Side-chain swaps in an antibody Fv against a GSKIP domain-containing protein

The target is a GSKIP domain-containing protein from Bacteroides.

Target sequence, whose residues carry no prefix below: MKEMQALNNLLTKTFLDISNEIRNIGYNVEYTNNSQKEYDSYCITRENEIYYILKMGITSPGTIKVQLEGNELILQKNTIKIVKNDTPQNIIEEIRKGFEPIISKIESMHTEAENIQ

Starting Fv, with heavy (H:) and light (L:) chains each numbered sequentially: VH: DVQLQESGPSLVKPSQTLSLTCSVTGDSWVFDIWSWIRKFPGNRLEYMGYVLEGDRTYYNPSLKSRISITRDTSKNQYYLDLNSVTTEDTATYYCANLDDDYWGQGTLVTVSA VL: DIVLTQSPATLSVTPGNSVSLSCRASQSVYKFLHWYQQKSHESPRLLIKYASTLESGIPSRFSGSGSGTDFTLSINSVETEDFGMYFCQQDHRLPFTFGGGTKLEIK

The predicted pose of the binder on its target:
Amino acid sequence: MKEMQALNNLLTKTFLDISNEIRNIGYNVEYTNNSQKEYDSYCITRENEIYYILKMGITSPGTIKVQLEGNELILQKNTIKIVKNDTPQNIIEEIRKGFEPIISKIESMHTEAENIQ
Amino acid sequence: DVQLQESGPSLVKPSQTLSLTCSVTGDSWVFDIWSWIRKFPGNRLEYMGYVLEGDRTYYNPSLKSRISITRDTSKNQYYLDLNSVTTEDTATYYCANLDDDYWGQGTLVTVSA
Amino acid sequence: DIVLTQSPATLSVTPGNSVSLSCRASQSVYKFLHWYQQKSHESPRLLIKYASTLESGIPSRFSGSGSGTDFTLSINSVETEDFGMYFCQQDHRLPFTFGGGTKLEIK
């Protein structure tokens, strides 16, 4: 219980920094209230349109799952494994690495939309 | 740990519906995505589709409206229905969670008169 | 659909030697390219994710490289348990697609 809460605090804190990368691509990032409390959800918007929904949660001690959705489809998903008793600094780095595919997916989709094939 | 097992008939006649069950044991989770993938003779793999929480689905357009993927979360089971099969649907069928690299053992389904 | 073309189709190698397997995509998949191994009568097993990240429990003699359209799986000092089929798979766009495979066999 304390381990899950500590991991969740690191995930939330680290995501604040990661959300700035999404904003630098050109989107707004807004927390969506989740009444079931099984995961956090964020709407990723541009010009008042929802482009993506980003979900993240801790599924067991040492496991974080991240899921990017768009147009009711799964666009990218990743699982982040955290070594037991790892340092907070290493945990933050693993979280950052685990979000890299998500950020890259958003960047690629943004670039392709601007290039209009 | 999670284990997947496909079950269903090994022989189906043309024009019938192929129905398979994926039984999942172990700790599954609401974010999990359950996919069906098939391997044809000659080693060609095809991604068929998925189902996830909220009964949201994706189906490969190559299967058009012949495919249905459903779930029963109370039984932790996931189902594939492929309608109007032909001999070209002969393949080994896998259920999988690609993100976590969980695969069933595969089940060979032969479509033959 | 994004087509993944693997070459060679068959690769014969003496254990102890090193090999490289190619996967080429019909359009950029960025780093969203993964490598699987499948031995006879077994299910696929993930080796490399996101072009170059070695999956936990996979021997370090396996490595991956590439981005965009050209990708390589390398096996340094092939061991007898490495023989089988190797597939690349992309998850940049739905439908997800697989390459046609490379069969690694003993010379």
């Amino acid at each position: 219980m304390k381990e899950m809460q500590a991991l969740n605090n690191l995930l939330t804190k680290t995501f604040l920094d990661i959300s700035n990368e999404i904003r630098n691509i050109g989107y707004n990032v807004e927390y969506t209230n989740n009444s079931q409390k099984e995961y956090d959800s964020y709407c990723i918007t541009r010009e008042n349109e929802i482009y993506y929904i980003l979900k993240m949660g801790i599924t067991s001690p040492g496991t974080i799952k991240v899921q990017l959705e768009g147009n009711e489809l799964i666009l990218q998903k990743n699982t982040i494994k955290i070594v037991k008793n790892d340092t907070p600094q290493n945990i933050i780095e693993e979280i950052r690495k685990g979000f890299e595919p998500i950020i890259s997916k958003i960047e690629s989709m943004h670039t392709e939309a601007e290039n209009i094939q | 740990d999670v284990q997947l097992q496909e079950s269903g008939p090994s022989l189906v006649k043309p024009s019938q519906t192929l129905s398979l069950t994926c039984s999942v044991t172990g700790d599954s989770w609401v974010f999990d995505i359950w996919s069906w993938i098939r391997k044809f003779p000659g080693n060609r793999l095809e991604y068929m589709g998925y189902v996830l929480e909220g009964d949201r689905t994706y189906y490969n357009p190559s299967l058009k409206s012949r495919i249905s993927i459903t779930r029963d979360t109370s039984k932790n089971q996931y189902y594939l229905d492929l309608n109007s099969v032909t001999t070209e649907d002969t393949a080994t069928y896998y259920c999988a969670n690609l993100d976590d690299d969980y695969w069933g053992q595969g089940t060979l389904v032969t479509v033959s008169a | 659909d994004i087509v993944l073309t693997q070459s060679p189709a068959t690769l014969s190698v003496t254990p102890g030697n090193s090999v490289s397997l190619s996967c080429r995509a019909s359009q950029s998949v960025y780093k969203f390219l993964h490598w699987y191994q499948q031995k006879s009568h077994e299910s696929p097993r993930l080796l490399i994710k996101y072009a170059s990240t070695l999956e936990s429990g996979i021997p370090s003699r396996f490595s991956g490289s590439g981005s965009g359209t050209d990708f390589t799986l390398s096996i340094n000092s092939v061991e007898t348990e490495d023989f089988g089929m190797y597939f690349c798979q992309q998850d940049h766009r739905l439908p997800f697609t697989f390459g046609g495979g490379t069969k690694l066999e003993i010379k």

Every structure and every change in binding described here is computed, not measured.

Here H:R56L is examined. Predicted binding is greatly diminished by it. In CDR-H2, H:R56 forms a salt bridge with target E69, despite lying near the like charge of K55. Leucine removes both the attraction and the repulsion, and the variant cannot be placed reliably on the target. The salt bridge seems to be worth more than the repulsion costs.

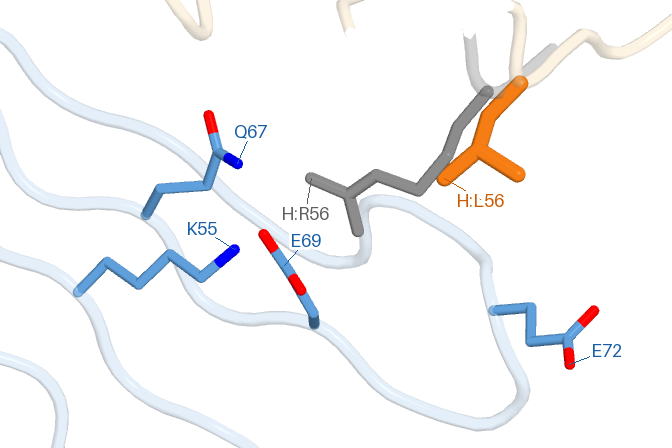
H:R56L beside target K55, Q67, E69 and E72, with the old side chain gray, the new one orange and target residues blue. Here and below, any dashes link polar atoms that lie close in one sampled model; the description keeps to bonds found in a majority of the models.

The effect of H:F31Q with L:R93G on predicted binding is roughly neutral. In CDR-H1, glutamine rests against Y39 and K55 as phenylalanine does, trading a backbone hydrogen bond to K77 for hydrogen bonds to K55 and Q67. In CDR-L3, glycine gives up a salt bridge with E112. Gains and losses may cancel, or each may matter little. The starting design remains the incumbent.

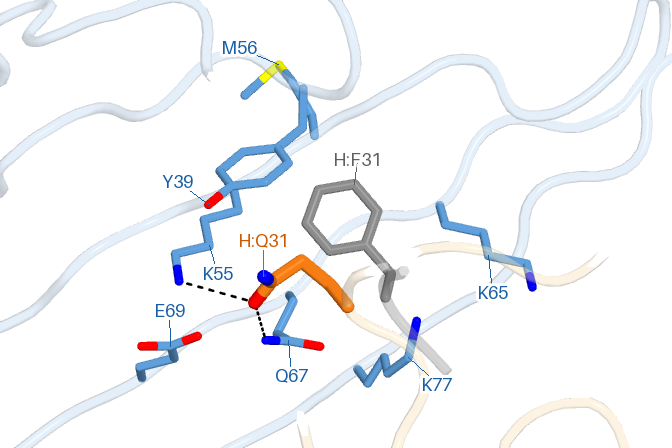
H:F31Q among target Y39, K55, Q67 and K77.

In the variant with L:Y30R and L:L94T, the modelled interaction is severely weakened. The CDR-L1 tyrosine normally lies on helix residue S108 and hydrogen-bonds to E112, while the CDR-L3 leucine makes a hydrophobic contact with L73. No dependable complex emerges, and the loss cannot be assigned to either swap.

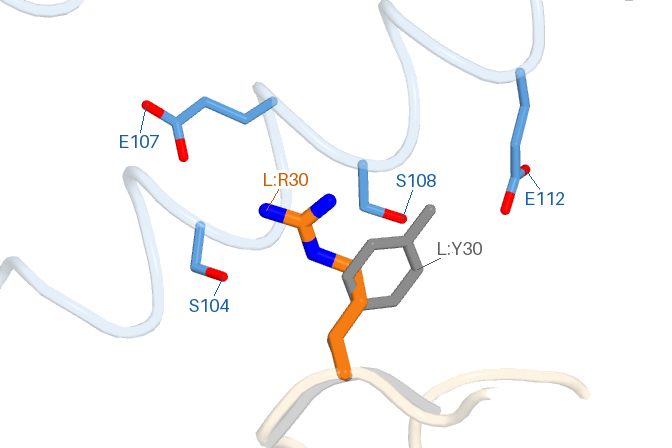
L:Y30R near target S104, E107, S108 and E112.

The variant with H:R56S and H:D99S is built from the incumbent. It is predicted to be much the weaker binder. H:S56 loses the salt bridge to E69 and finds no other partner. In CDR-H3, H:S99 still touches K77 but lacks the aspartate's contact with N78 and hydrogen bond to T79. Losing the arginine could suffice, as the leucine swap suggests, though both serines may contribute.

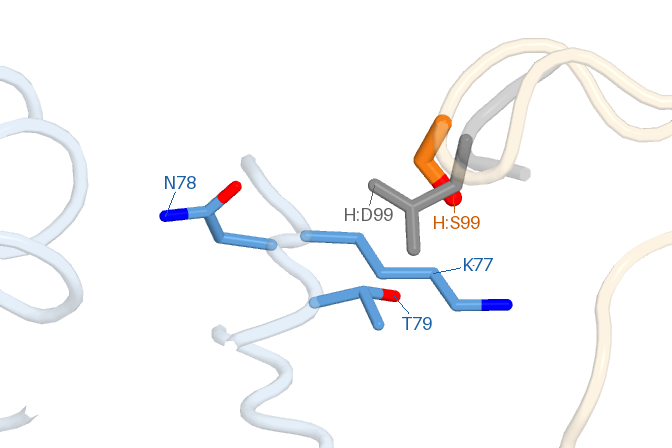
H:D99S beside target K77, N78 and T79.

Under L:Y30L and L:Y50F, the computed affinity hardly moves, and neither swap is kept. L:L30 only grazes S108 and cannot hydrogen-bond to E112. In CDR-L2, L:F50 loses the tyrosine's hydrogen bonds to Q76 and the K77 backbone, but its ring sits against Q76, N78 and P101. Neighbouring L:K49 gains hydrogen bonds to N78 and the T79 backbone, which may compensate.

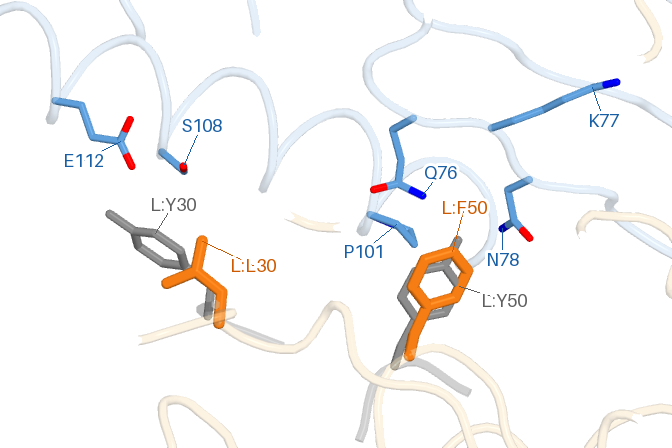
L:Y50F and L:Y30L with target Q76, K77, N78, P101, S108 and E112.

H:Y58R with L:D91E sharply weakens predicted binding. In the incumbent, H:Y58 leans on L73, and L:D91 hydrogen-bonds to Q76 and, through its backbone, to K105. The variant has no trustworthy bound structure. A charge beside hydrophobic L73 may be unwelcome, or the longer glutamate may overshoot Q76.

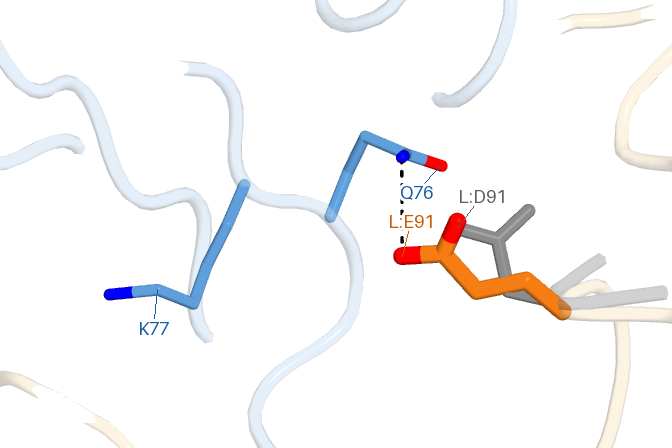
L:D91E beside target Q76 and K77.

Here L:F32L and L:H92Y are examined together. Modelled binding is greatly diminished by them. L:F32 nestles among Q76, P101, S104 and K105, where a strand meets a helix, and L:H92 hydrogen-bonds to E112 and, by its backbone, to K105. The new contacts are too uncertain to describe, but leucine may underfill the first site or tyrosine crowd the second.

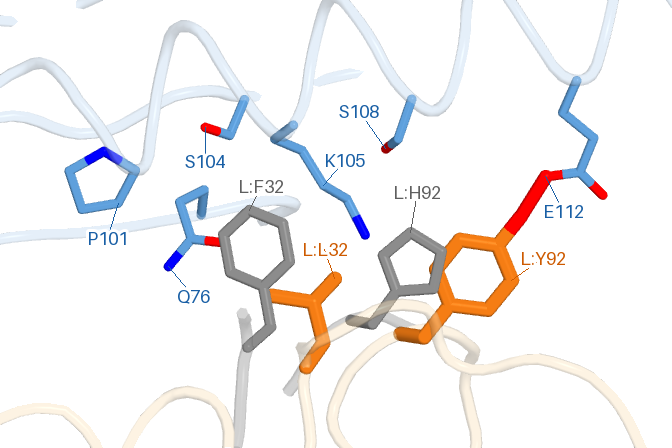
L:F32L and L:H92Y with target Q76, P101, S104, K105 and E112.

The effect of L:F32I with L:L94T on predicted binding is strongly negative. Isoleucine replaces the flat ring between Q76 and the helix with a branched chain, and threonine puts a shorter, polar group where leucine meets L73. No reliable arrangement is found. Poorer packing is plausible at either site, but the pairing does not separate them.

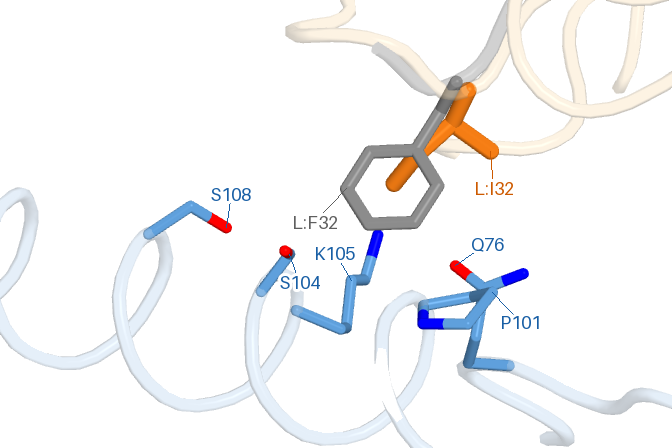
L:F32I among target Q76, P101, S104 and K105.

In the L:Y30T variant, the computed interaction is severely weakened. Threonine is probably too short to reproduce the tyrosine's contacts with S108 and E112, and the Fv's placement becomes uncertain. Yet leucine, alongside L:Y50F, gives up much the same contacts without evident cost, so their loss alone does not explain this result.

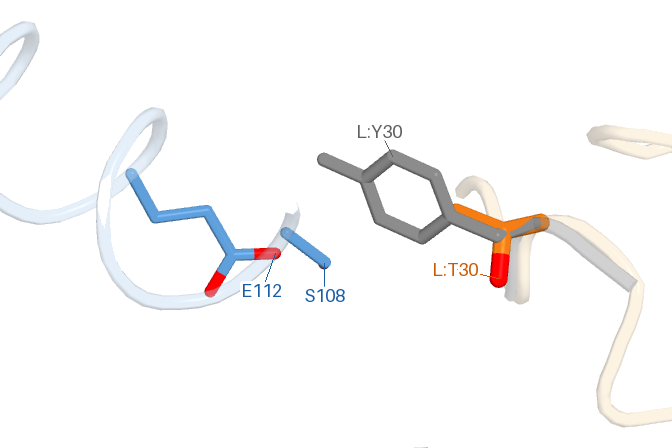
L:Y30T beside target S108 and E112.

The H:I33V variant is built from the incumbent. It is predicted to be the stronger binder, and becomes the new incumbent. This CDR-H1 residue sits against I74 and K77 both before and after. Valine keeps the branched, hydrophobic shape with one carbon fewer and may fit more easily, but the contacts do not reveal the reason.

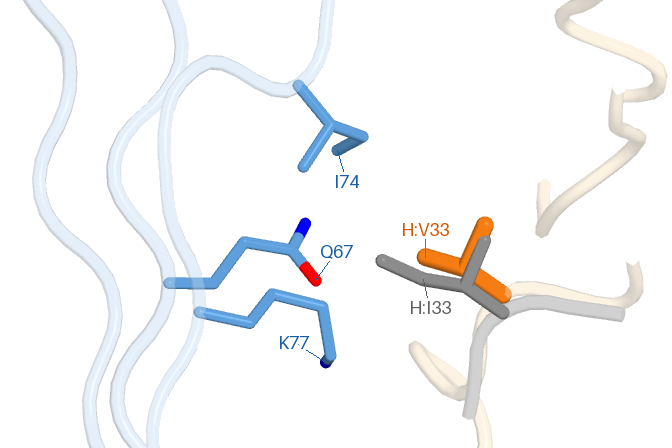
H:I33V beside target Q67, I74 and K77.

Under H:W29F and L:T53D, the predicted affinity moves upward, and both swaps join the incumbent. Phenylalanine keeps the tryptophan's contacts with T59 and K65 and adds G57. Nearby, H:V30 now meets E38 and Y39, and H:F31 reaches M56, suggesting that a smaller ring lets CDR-H1 settle closer. Neither L:T53 nor L:D53 makes a lasting target contact, although an indirect contribution from the new charge remains possible.

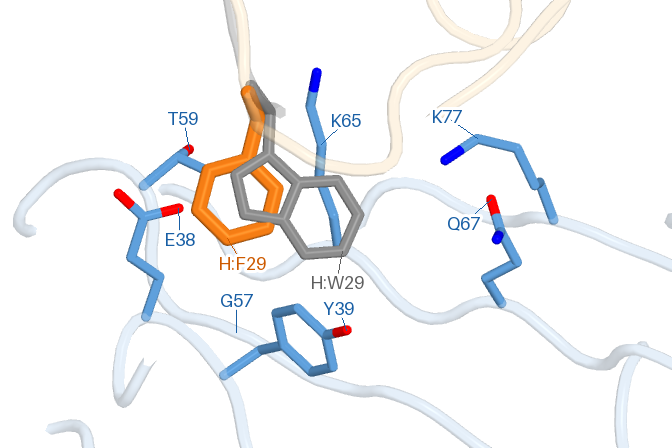
H:W29F among target E38, Y39, G57, T59 and K65.

H:L52I with L:Y50E greatly weakens modelled binding. Isoleucine preserves the leucine's contact with I74. Glutamate retains only P101, losing the hydrogen bonds that the incumbent's tyrosine makes to Q76, N78 and the K77 backbone. L:D91 also lets go of Q76, and a new salt bridge from H:D99 to K77 does not rescue the variant. The light-chain swap is the likelier cause, though it is not isolated.

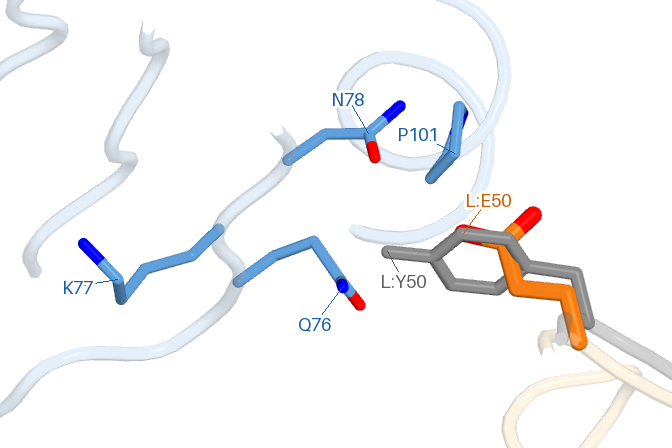
L:Y50E beside target Q76, K77, N78 and P101.

Here L:L94V is examined. Predicted binding is diminished by it. Leucine rests against L73, whereas the shorter valine scarcely reaches it. Elsewhere, H:F31 loses M56 and L:Y50 loses its hydrogen bond to N78. Hydrophobicity alone appears insufficient at this position, where length probably matters too.

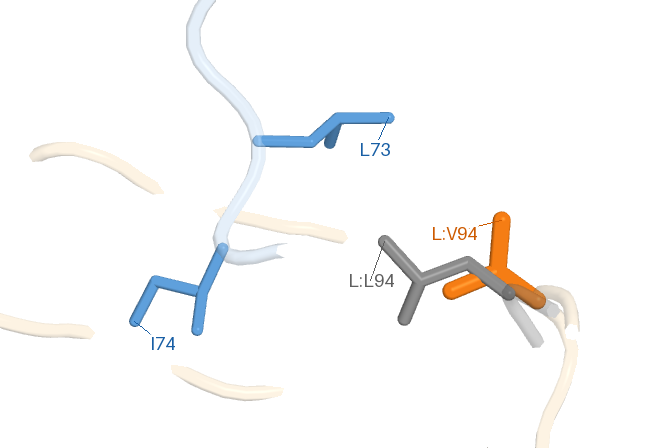
L:L94V beside target L73 and I74.

The effect of H:D99L with L:Y30S on computed binding is about neutral, so the incumbent stays. H:L99 keeps K77 but drops N78 and T79, and L:S30 makes no consistent contact. New interactions, including a salt bridge from H:D100 to K77, may offset these losses. Serine's tolerance here again indicates that the tyrosine's bond to E112 is dispensable in some settings.

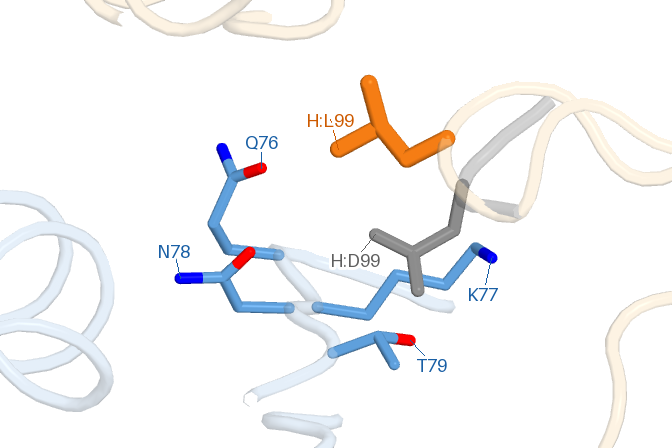
H:D99L beside target Q76, K77, N78 and T79.

In the variant with H:R56E and L:Y30F, the predicted interaction is severely weakened. Glutamate reverses the charge that pairs with E69, and phenylalanine lacks the hydroxyl that bonds to E112. There is no credible complex to inspect, but repulsion from E69 would fit the other results for H:R56.

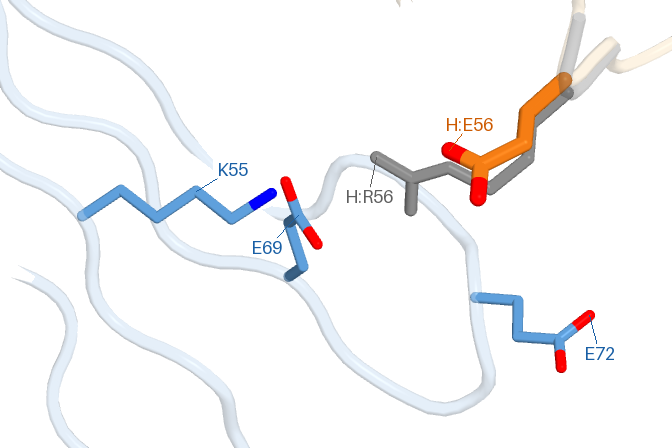
H:R56E near target K55, E69 and E72.

The H:F31Y variant is built from the incumbent. It is expected to be the weaker binder. Phenylalanine lies among Y39, K55, M56, K65 and Q67. Tyrosine keeps only Y39 of these and hydrogen-bonds to Q36, while H:F29 loses G57, H:V30 loses Y39 and H:E53 loses its hydrogen bond to Y39. The added hydroxyl seems to draw the ring out of its niche and unsettle its neighbours.

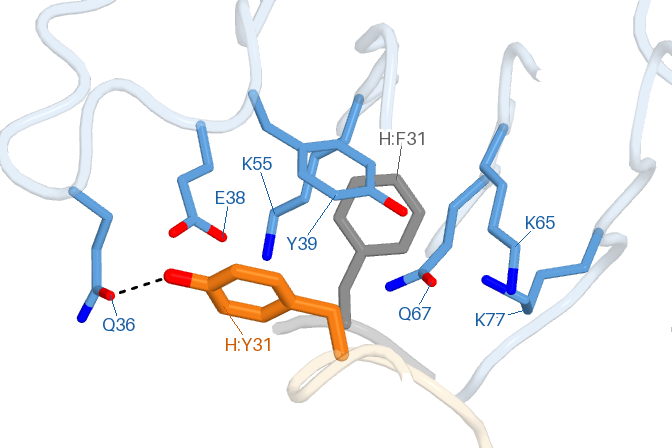
H:F31Y among target Q36, Y39, K55, K65 and Q67.

Under H:F31L and H:Y58F, the modelled affinity moves upward, and both swaps are kept. Leucine gives up M56 and K65, retains Y39, K55 and Q67, and makes a backbone hydrogen bond to K77. H:F29 gains packing against E38, and H:E53 against Y39. H:F58 still covers L73 without the hydroxyl. A better-seated CDR-H1 is plausible, but either swap could supply the gain.

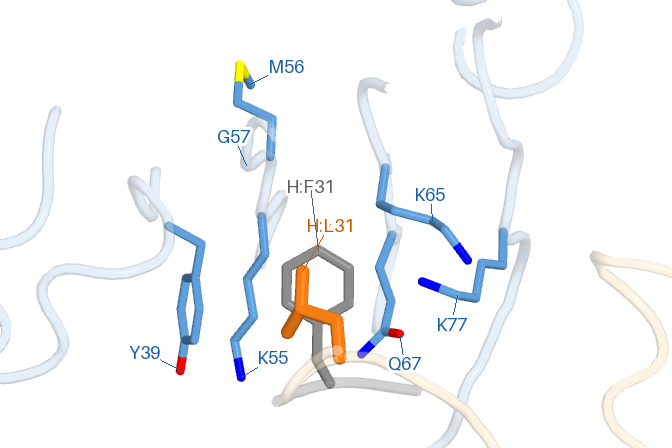
H:F31L among target Y39, K55, M56, K65, Q67 and K77.

The best design carries H:W29F, H:F31L, H:I33V, H:Y58F and L:T53D, and is predicted to bind far better than the start.

Its sequence is: VH: DVQLQESGPSLVKPSQTLSLTCSVTGDSFVLDVWSWIRKFPGNRLEYMGYVLEGDRTFYNPSLKSRISITRDTSKNQYYLDLNSVTTEDTATYYCANLDDDYWGQGTLVTVSA VL: DIVLTQSPATLSVTPGNSVSLSCRASQSVYKFLHWYQQKSHESPRLLIKYASDLESGIPSRFSGSGSGTDFTLSINSVETEDFGMYFCQQDHRLPFTFGGGTKLEIK

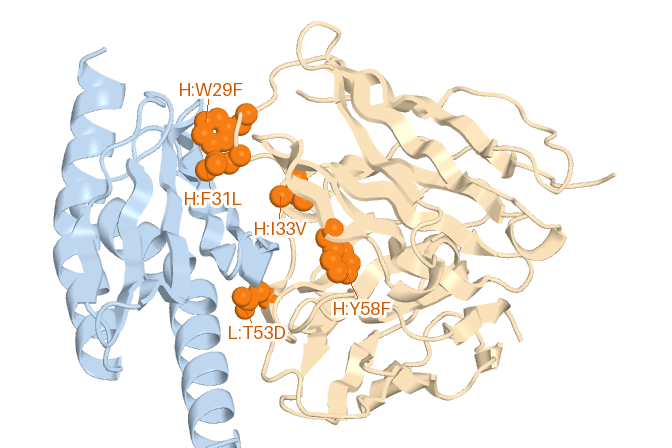
The whole final complex, with the target pale blue, the binder pale orange and side chains that differ from the start as orange spheres.

Against the target's strands and the loop bearing Y39, the predictions favor moderately sized hydrophobic side chains in CDR-H1: H:F29 by G57 and T59, H:L31 by Y39 and K55, and H:V33 by I74 and K77. Only the valine's benefit is shown in isolation. They also favor a positive H:R56 opposite E69. The best design keeps acidic H:D32 and H:D100 at K65, and H:Y50 and H:L52 on I74, though their individual worth is untested. Target L73 appears to suit a ring at H:58 and the full reach of leucine at L:94.

Around Q76 and the helix, the predictions favor keeping aromatic rings at L:32 and L:50 and the hydrogen bonds of L:D91, although this evidence comes from paired swaps. The contacts with E112 and those of H:D99 look more negotiable, but tyrosine remains the cautious choice at L:30. The changes to avoid are removing or reversing the charge of H:R56, shortening L:L94, placing tyrosine at H:31 or threonine at L:30, and probably trading L:F32 or L:Y50 for a non-aromatic side chain.